Client: A serine at the start of a helix, between an aspartate and an isoleucine, marks this site on a carrier domain-containing protein from Paenibacillus woosongensis. The binder is an antibody Fv, numbered sequentially along each chain.

Target: MDMRRIVLELIEKVLESQNSLNPDENLVDQGLDSIKTIQFIVQLEEKIGITIADDDLLMENFDRIEKIISLIDKNLVK

Starting design: VH: QVQLQESGPELVKPGASVKISCKASGYDFTNNLDSWVKQSNGKSLEWIGIILDNSPFINYNQKFKGKATLTVDQASSTAYMQLNSLTSEDSAVYYCVRLNLQNQPNGYWGQGTTLTVSS VL: DIVLTQSPSSIYASLGERVTLTCKASQDIRKVLNWFQQKPGKSPKTLIYRASNLADGVPSRFSGGGSGQDYSLTISSLEFEDIGIYYCLQLLALPWTFGGGTRLEIK

Here is the predicted structure of the unmutated complex.
Amino acid sequence: MDMRRIVLELIEKVLESQNSLNPDENLVDQGLDSIKTIQFIVQLEEKIGITIADDDLLMENFDRIEKIISLIDKNLVK
Amino acid sequence: QVQLQESGPELVKPGASVKISCKASGYDFTNNLDSWVKQSNGKSLEWIGIILDNSPFINYNQKFKGKATLTVDQASSTAYMQLNSLTSEDSAVYYCVRLNLQNQPNGYWGQGTTLTVSS
Amino acid sequence: DIVLTQSPSSIYASLGERVTLTCKASQDIRKVLNWFQQKPGKSPKTLIYRASNLADGVPSRFSGGGSGQDYSLTISSLEFEDIGIYYCLQLLALPWTFGGGTRLEIK
């Protein structure tokens, strides 16, 4: 399963953007905020079956695709 | 059009607990985020916490952890906030704020609940 | 926590004047800032979202701007109904934090 593709699909769904997501740019500049981040976290945990630790629930951990993927990898290893 | 109706004013003694309700009406309430705000001295605003109505997700402002407990009754479209161990510093107006994650980026505010803690 | 500092704390202005309120954040909040108004005896109402977008039903005399740490709300021509307290709110990060408010009154 391509984790990057899953993350991109969920982010695009949460942003409800008419524009294509640019995966190399900061997500906040593309419409992400803390409300949409909460939406994304809930959908991500349901989709891949992980629970993100409370200490990792910082907006800065979700403002770039590579950060999100690193966070997922951290939680899968445990 | 969403309308949020909070429970009425409360006058309570120090050490007591109170539970403020916030009933929503007007639209279908799938995927709502319920939030609470404290207004002190008619001006100072502080965010208390959030709770989702379709998920076990809850997050508290660290300042209010232990003071406030948030719950939701989906069947009645009602959010609740319980405040414990009341002191005079808890006297304030408390607003519920509801954000519909699908259609409403602006959020809706209740009319406010005045809490007076008096010895 | 992200601190929002509003200035001035109070404005006294005449009908028809141009009024500008400012909100300074303790760090770059990337325009994830709302402005809202609380009229006397009323609950708050959102005016501007994401720094510059006018919320539905808000008169066009209201506008917002800024980026990074520095944001502003402008009322192009003050009307009597604009009396109240104006707050900025950042939604970039939890905990959400508010500015201290700017009270707007008519001379």
């Amino acid at each position: 399963m391509d984790m990057r593709r899953i993350v991109l699909e969920l982010i695009e769904k949460v942003l409800e953007s008419q524009n294509s997501l640019n995966p190399d740019e900061n997500l906040v500049d593309q419409g992400l905020d803390s409300i949409k981040t909460i939406q994304f976290i809930v959908q991500l945990e349901e989709k891949i079956g992980i629970t993100i630790a409370d200490d990792d629930l910082l907006m800065e951990n979700f403002d770039r695709i590579e950060k999100i993927i690193s966070l997922i990898d951290k939680n899968l290893v445990k | 059009q969403v309308q949020l109706q909070e429970s009425g004013p409360e006058l309570v003694k120090p050490g007591a607990s109170v539970k403020i309700s916030c009933k929503a009406s007007g639209y279908d309430f799938t995927n709502n985020l319920d939030s609470w705000v404290k207004q002190s001295n008619g001006k100072s605003l502080e965010w208390i916490g959030i709770i989702l109505d379709n998920s076990p997700f809850i997050n508290y402002n660290q300042k209010f952890k232990g003071k406030a407990t948030l719950t939701v009754d989906q069947a009645s479209s009602t959010a609740y906030m319980q405040l414990n161990s009341l002191t005079s510093e808890d006297s304030a107006v408390y607003y519920c704020v509801r954000l519909n994650l699908q259609n409403q980026p602006n959020g809706y505010w209740g009319q406010g609940t005045t809490l007076t803690v008096s010895s | 926590d992200i601190v929002l500092t509003q200035s001035p704390s109070s404005i006294y202005a005449s009908l028809g004047e141009r009024v500008t309120l400012t909100c300074k954040a303790s760090q770059d909040i990337r325009k994830v800032l709302n402005w809202f108004q609380q009229k006397p005896g009323k609950s708050p109402k959102t005016l501007i979202y994401r720094a510059s977008n006018l919320a539905d039903g808000v008169p066009s005399r209201f506008s917002g701007g800024g980026s990074g740490q520095d944001y502003s709300l402008t009322i192009s021509s003050l009307e009597f109904e604009d009396i109240g307290i104006y707050y900025c709110l950042q939604l970039l990060a939890l905990p959400w934090t508010f500015g201290g408010g700017t009270r707007l009154e008519i001379k």

How do they meet?

Consultant: That serine, target Ser34, hydrogen-bonds with light-chain Trp96 and the backbone of light-chain Leu91. The heavy chain covers target Ile35, Ile38, Val42 and Leu57. All structures and binding changes here are computed predictions, unconfirmed by measurement.

Client: The first round puts tryptophan in place of heavy-chain Phe57, which rests on target Ile38 and Leu57. The light chain gets leucine in place of Arg30, salt-bridged to target Asp29; isoleucine in place of Leu92, against target Val28; and threonine in place of Ala93, grazing target Ser34 and Met59. True or false: it no longer binds as well as the start, our reference.

Consultant: True, it is predicted to bind less well. No reliable pose emerges, so contacts cannot explain the loss.

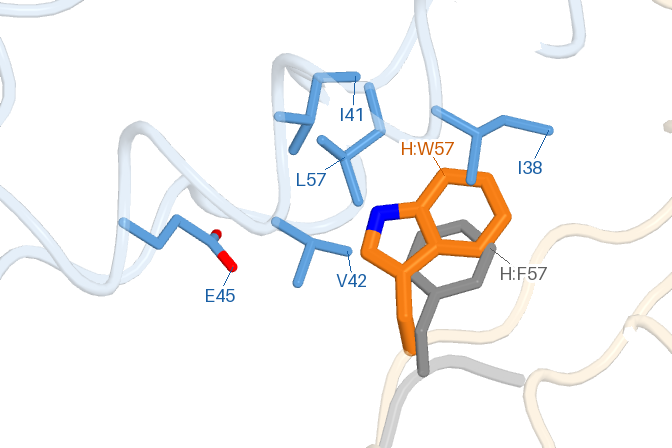
Tryptophan (orange) in place of heavy-chain Phe57 (gray), with target residues including Ile38 and Leu57 (blue). These views use one predicted model apiece and draw its polar contacts as dashes; some don't hold up in repeat predictions, and the text doesn't count them.

Client: Heavy-chain Leu99 leans on target Ile35. Would a variant with alanine in its place bind less well than the reference?

Consultant: No, about as well, by prediction. Alanine makes no lasting contact, suggesting that this leucine's packing is dispensable. The reference stays.

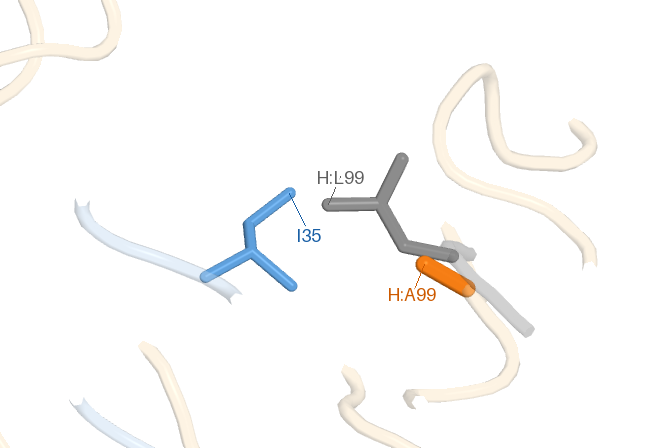
Alanine in place of heavy-chain Leu99, with target Ile35.

Client: Heavy-chain Pro105 has no stable hold on the target. Is tyrosine in its place a neutral change?

Consultant: No, it is predicted to be beneficial, and this becomes the reference. Tyrosine hydrogen-bonds to target Asp33 and lies against Asp33 and Ile35. A ring with a hydroxyl plausibly suits these polar and greasy neighbours. Elsewhere, heavy-chain Asn59 gains a hydrogen bond to target Asp54, while some heavy-chain packing on target Ile35 and Ile38 recedes.

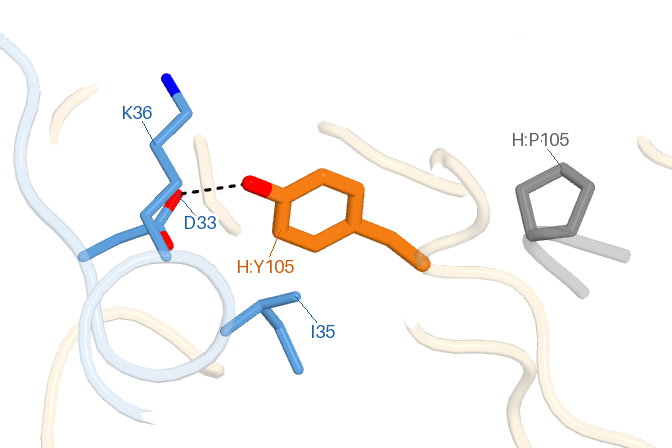
Tyrosine in place of heavy-chain Pro105, with target Asp33, Ile35 and Lys36, the old binder laid onto the new pose.

Client: Next comes tryptophan in place of heavy-chain Phe57, now covering target Ile38, Ile41 and Leu57. The light chain takes glutamine in place of Arg30, glycine in place of Leu92 and valine in place of Ala93, which pack against target Val28, Asp33 and Met59 respectively. Is that an upgrade?

Consultant: No, a predicted downgrade. Tryptophan misses target Ile41, valine leaves Met59, and glycine loses Asp33 while keeping a backbone bond to Ser34. Glutamine retains only a hydrogen bond to the backbone of target Val28. Thinner packing may be responsible, but no mutation is isolated.

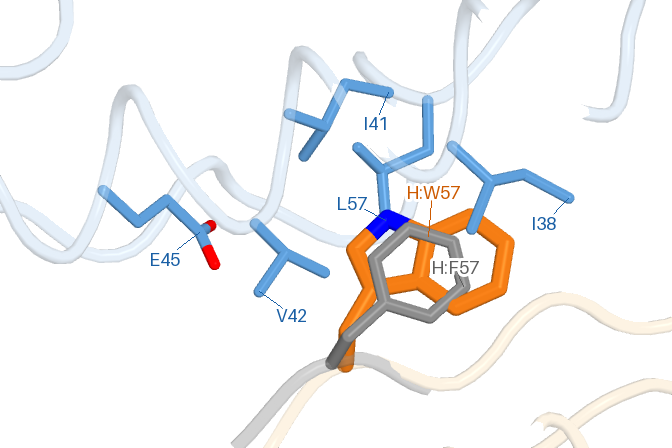
Tryptophan in place of heavy-chain Phe57, with target Ile38, Ile41 and Leu57.

Client: Heavy-chain Ser55 sits against target Val42. Does asparagine in its place make a better or a worse binder?

Consultant: Neither; predicted binding stays comparable. Asparagine meets the same valine, and its amide apparently adds nothing. Serine stays.

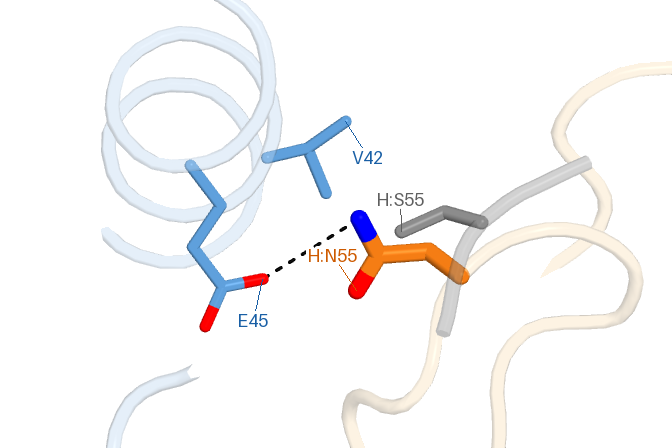
Asparagine in place of heavy-chain Ser55, with target Val42 and Glu45.

Client: The heavy chain now gets phenylalanine in place of Leu33, alanine in place of Ile50, leucine in place of Ser55 and glycine in place of Phe57. Leu33 touches target Ile38, Ile50 grazes it, Ser55 meets target Val42, and Phe57 covers target Ile38, Ile41 and Leu57. Does this do anything to binding at all?

Consultant: Yes, it greatly weakens predicted binding, leaving no trustworthy pose. Stripping the ring from that hydrophobic patch is a plausible cause, but the other mutations could matter too.

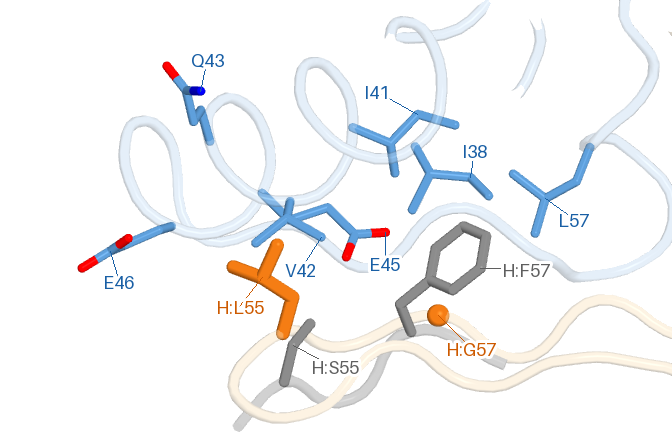
Glycine in place of heavy-chain Phe57 and leucine in place of Ser55, laid onto the earlier pose, with target Ile38, Val42 and Leu57.

Client: Heavy-chain Tyr105 engages target Asp33 and Ile35. True or false: with arginine in its place, the binder falls short of the reference.

Consultant: True, it is expected to bind less well. Arginine finds no steady partner, although light-chain Arg50 gains a salt bridge to target Asp33. Opposite charge seems a poor substitute for the tyrosine's fit.

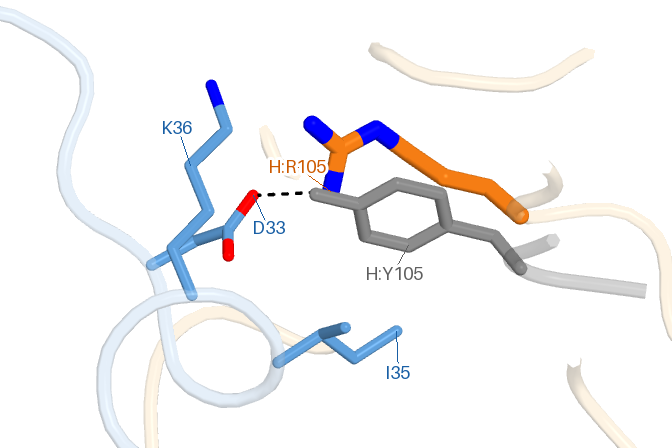
Arginine in place of heavy-chain Tyr105, with target Asp33, Ile35 and Lys36.

Client: Would methionine in place of heavy-chain Phe57, on target Ile38, Ile41 and Leu57, bind less well than the reference?

Consultant: No, about as well in the predictions. Methionine reaches the same residues, and heavy-chain Ser55 gains a hydrogen bond to target Glu45. Hydrophobic coverage appears to matter more here than aromaticity. Phenylalanine is retained.

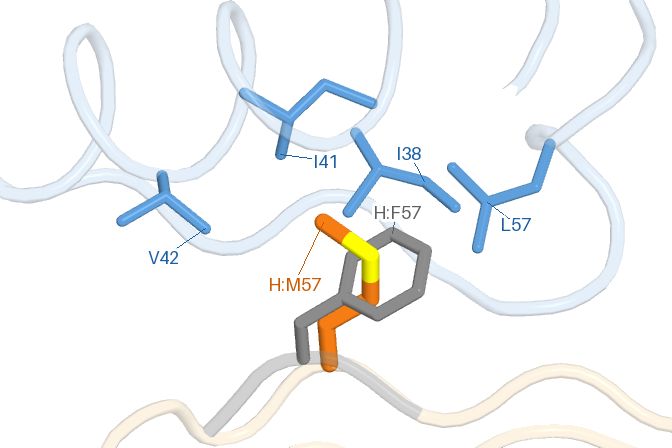
Methionine in place of heavy-chain Phe57, with target Ile38, Ile41, Val42 and Leu57.

Client: This round gives the heavy chain glutamate in place of Leu52, which skims target Ile38 and Val42; glutamate in place of Asn59, bonded to target Asp54; and isoleucine in place of Leu101, on target Gln39. It adds isoleucine in place of light-chain Leu94, which brushes target Ser34. Is the combination neutral?

Consultant: No, it is predicted to be highly detrimental, and the pose changes. Heavy-chain Glu52 bonds to target Ser34, heavy-chain Glu59 loses contact, and heavy-chain Ile101 moves onto the patch around target Ile41. Repulsion from target Asp54 could contribute, though that is not isolated. New contacts in a different pose need not mean progress.

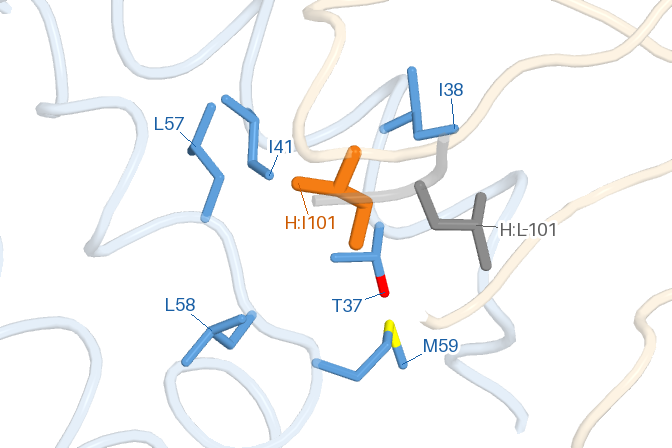
Isoleucine in place of heavy-chain Leu101, with target Ile38, Ile41 and Leu57, the old binder laid onto the new pose.

Client: Light-chain Trp96 hydrogen-bonds to target Ser34 and presses on Ile35. Is asparagine in its place an upgrade?

Consultant: No, a computed downgrade. Asparagine keeps a bond to the serine but loses the isoleucine, so the large ring's packing probably counts beyond its hydrogen bond.

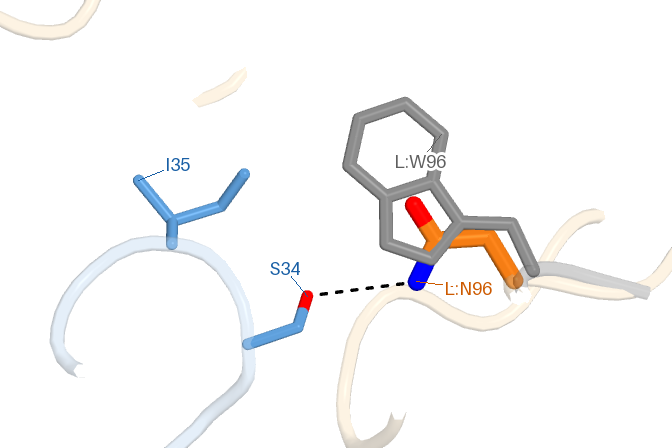
Asparagine in place of light-chain Trp96, with target Ser34 and Ile35.

Client: How do you assess glycine in place of heavy-chain Tyr105, the partner of target Asp33 and Ile35: better or worse?

Consultant: A worse binder, as modelled. Glycine only grazes Ile35 and loses Asp33, and heavy-chain links to target Asp54 and Asp55 also go. With proline and arginine also behind, the tyrosine side chain itself looks valuable.

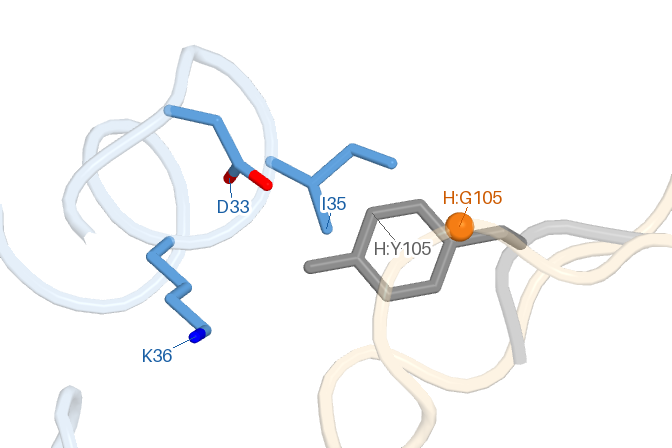
Glycine in place of heavy-chain Tyr105, with target Asp33, Ile35 and Lys36.

Client: Light-chain Leu94 hardly reaches target Ser34. Does isoleucine in its place, alone, do anything to binding?

Consultant: Not really; it is predicted to be neutral and is not kept. Isoleucine merely brushes target Ser34 and Ile38. The earlier large loss that included it therefore probably depends on the heavy-chain mutations.

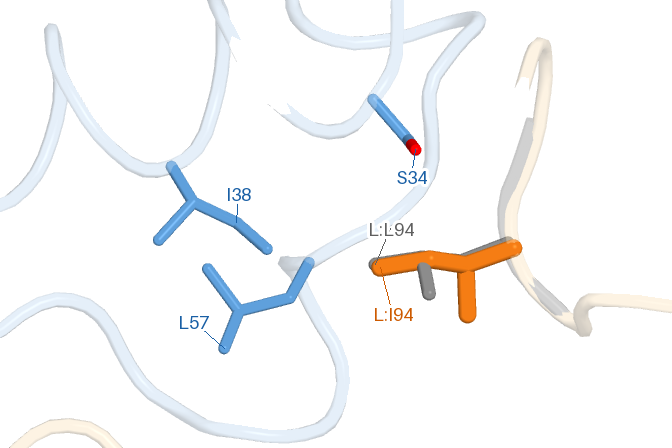
Isoleucine in place of light-chain Leu94, with target Ser34, Ile38 and Leu57.

Client: Light-chain Leu92 lies against target Asp33 and bonds to Ser34, backbone to backbone. True or false: with phenylalanine in its place, the binder no longer binds as well as the reference.

Consultant: False; it is predicted to bind better and becomes the reference. Phenylalanine keeps those contacts and also reaches target Val28. That added hydrophobic cover seems to outweigh losing a backbone bond from light-chain Leu91 to target Ser34 and the packing of light-chain Ala93 on target Met59.

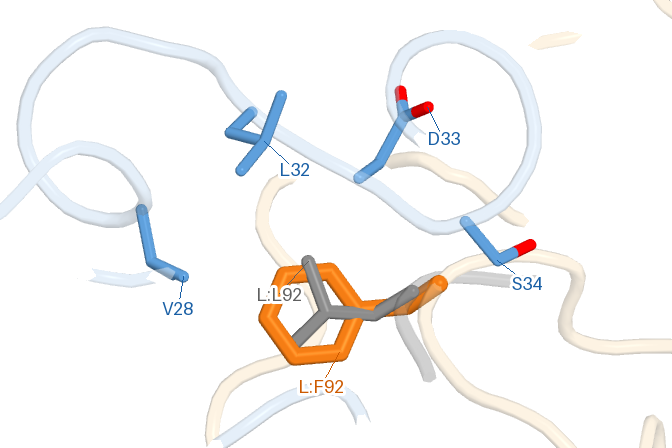
Phenylalanine in place of light-chain Leu92, with target Val28, Leu32, Asp33 and Ser34.

Client: Next, the heavy chain takes histidine in place of Leu99, which grazes target Ile35; methionine in place of Leu101, which contacts target Ile38 and Gln39; and leucine in place of Gly107. There is also asparagine in place of light-chain Lys31. Neither that glycine nor that lysine holds the target. Is this an upgrade?

Consultant: Yes, a predicted upgrade, and all four enter the reference. Histidine only skims target Ile35, and the others make no lasting contact. However, heavy-chain Gln104 gains a hydrogen bond to target Gln39, and light-chain Trp96 reaches target Ile38. The benefit may be indirect, through loop shape, and no single mutation can be credited.

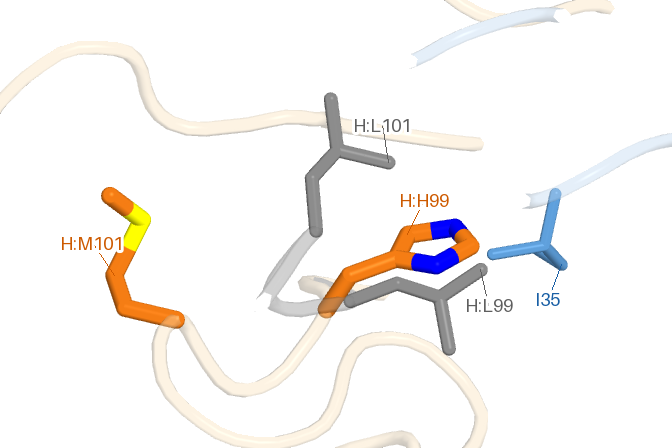
Methionine in place of heavy-chain Leu101 and histidine in place of Leu99, with target Ile35, the old binder laid onto the new pose.

Client: Now the heavy chain gets proline in place of Leu33, on target Ile38, and threonine in place of Ser55, grazing target Val42 and Glu45. The light chain gets isoleucine in place of Phe92, on target Val28 and Asp33, and serine in place of Ala93, brushing target Ser34. Would this variant bind less well?

Consultant: Yes, less well, by prediction. Threonine settles against target Val42, but heavy-chain Leu52 leaves it. Proline loses target Ile38, and isoleucine loses target Val28. Any of these packing losses could contribute.

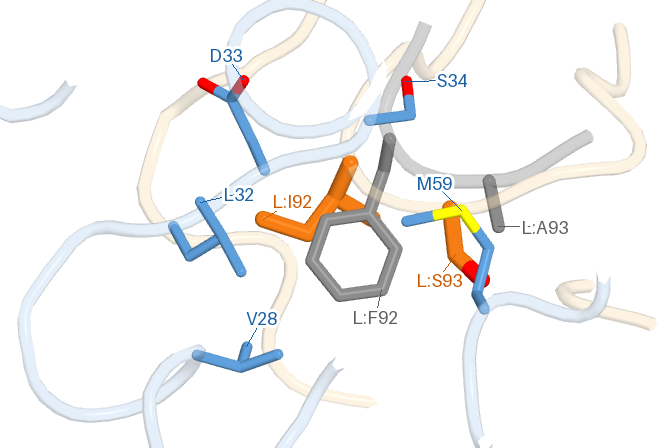
Isoleucine in place of light-chain Phe92 and serine in place of Ala93, with target Val28, Asp33, Ser34 and Met59.

Client: Light-chain Arg30 rests on target Val28 and forms a salt bridge with Asp29. Is asparagine in its place neutral?

Consultant: Yes, neutral as computed, although asparagine only skims target Gly31. The bridge may be worth little because water competes for exposed charges. Arginine stays.

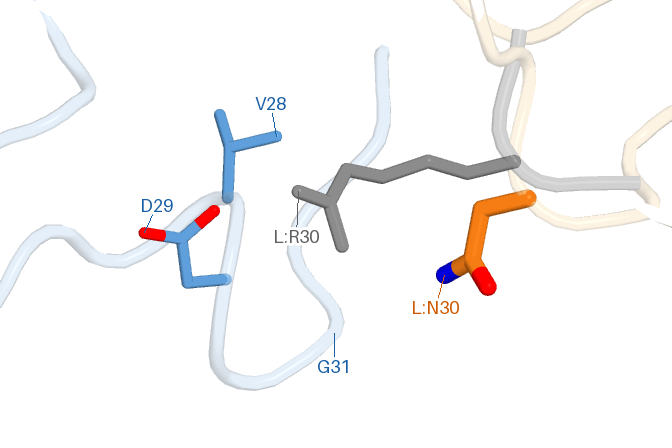
Asparagine in place of light-chain Arg30, with target Val28, Asp29 and Gly31.

Client: Heavy-chain Asp34 has no regular contact with the target. Does tyrosine in its place do anything to binding?

Consultant: Not really; the prediction is neutral. Tyrosine makes no lasting contact either, presumably being too far away, and is not carried forward.

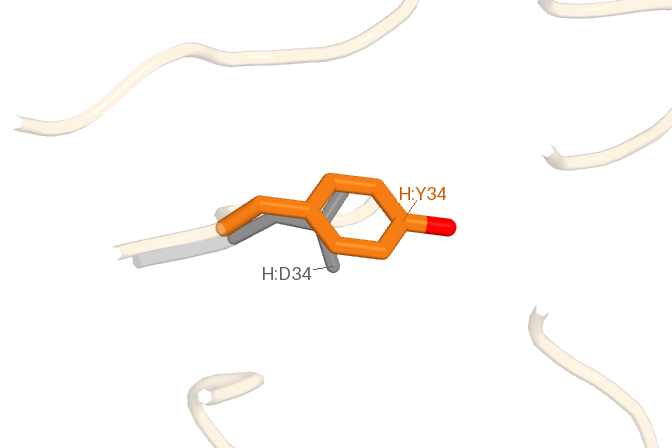
Tyrosine in place of heavy-chain Asp34, with no target residue close enough to draw.

Client: Which design comes out best?

Consultant: The one with heavy-chain His99, Met101, Tyr105 and Leu107 and light-chain Asn31 and Phe92. It is predicted to bind far better than the start, with a confidently modelled interface.

Final design: VH: QVQLQESGPELVKPGASVKISCKASGYDFTNNLDSWVKQSNGKSLEWIGIILDNSPFINYNQKFKGKATLTVDQASSTAYMQLNSLTSEDSAVYYCVRHNMQNQYNLYWGQGTTLTVSS VL: DIVLTQSPSSIYASLGERVTLTCKASQDIRNVLNWFQQKPGKSPKTLIYRASNLADGVPSRFSGGGSGQDYSLTISSLEFEDIGIYYCLQLFALPWTFGGGTRLEIK

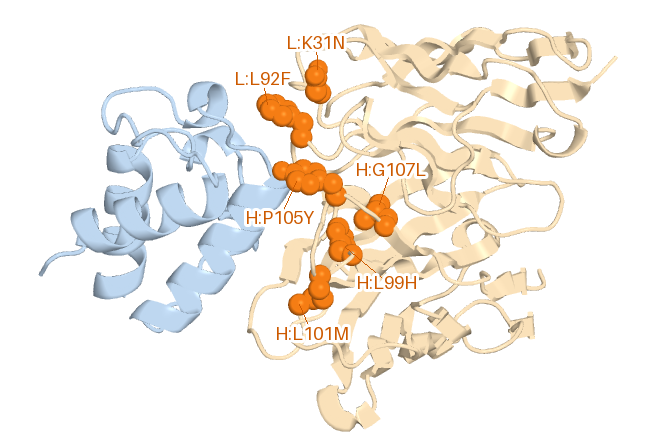
The whole final complex, with the target pale blue, the binder pale orange and side chains that differ from the start as orange spheres.

Client: What does this target want from a binder?

Consultant: The predictions favor aromatic side chains around target Ser34: tyrosine at heavy-chain 105 for target Asp33 and Ile35, phenylalanine at light-chain 92 for target Val28, and tryptophan at light-chain 96 to bond the serine while covering target Ile35. The patch of target Ile38, Ile41 and Leu57 accepts phenylalanine or methionine at heavy-chain 57. Heavy-chain Leu33, Asn59 and Gln104 supply supporting contacts, though their individual worth is untested.

The predictions disfavor shrinking heavy-chain Tyr105 or light-chain Trp96, or trading that tyrosine for arginine. On the weaker evidence of combined mutations, they also disfavor glycine or tryptophan at heavy-chain 57 and glutamates at heavy-chain 52 and 59. Heavy-chain 55 and 99 and light-chain 30 and 94 tolerate the single mutations tried.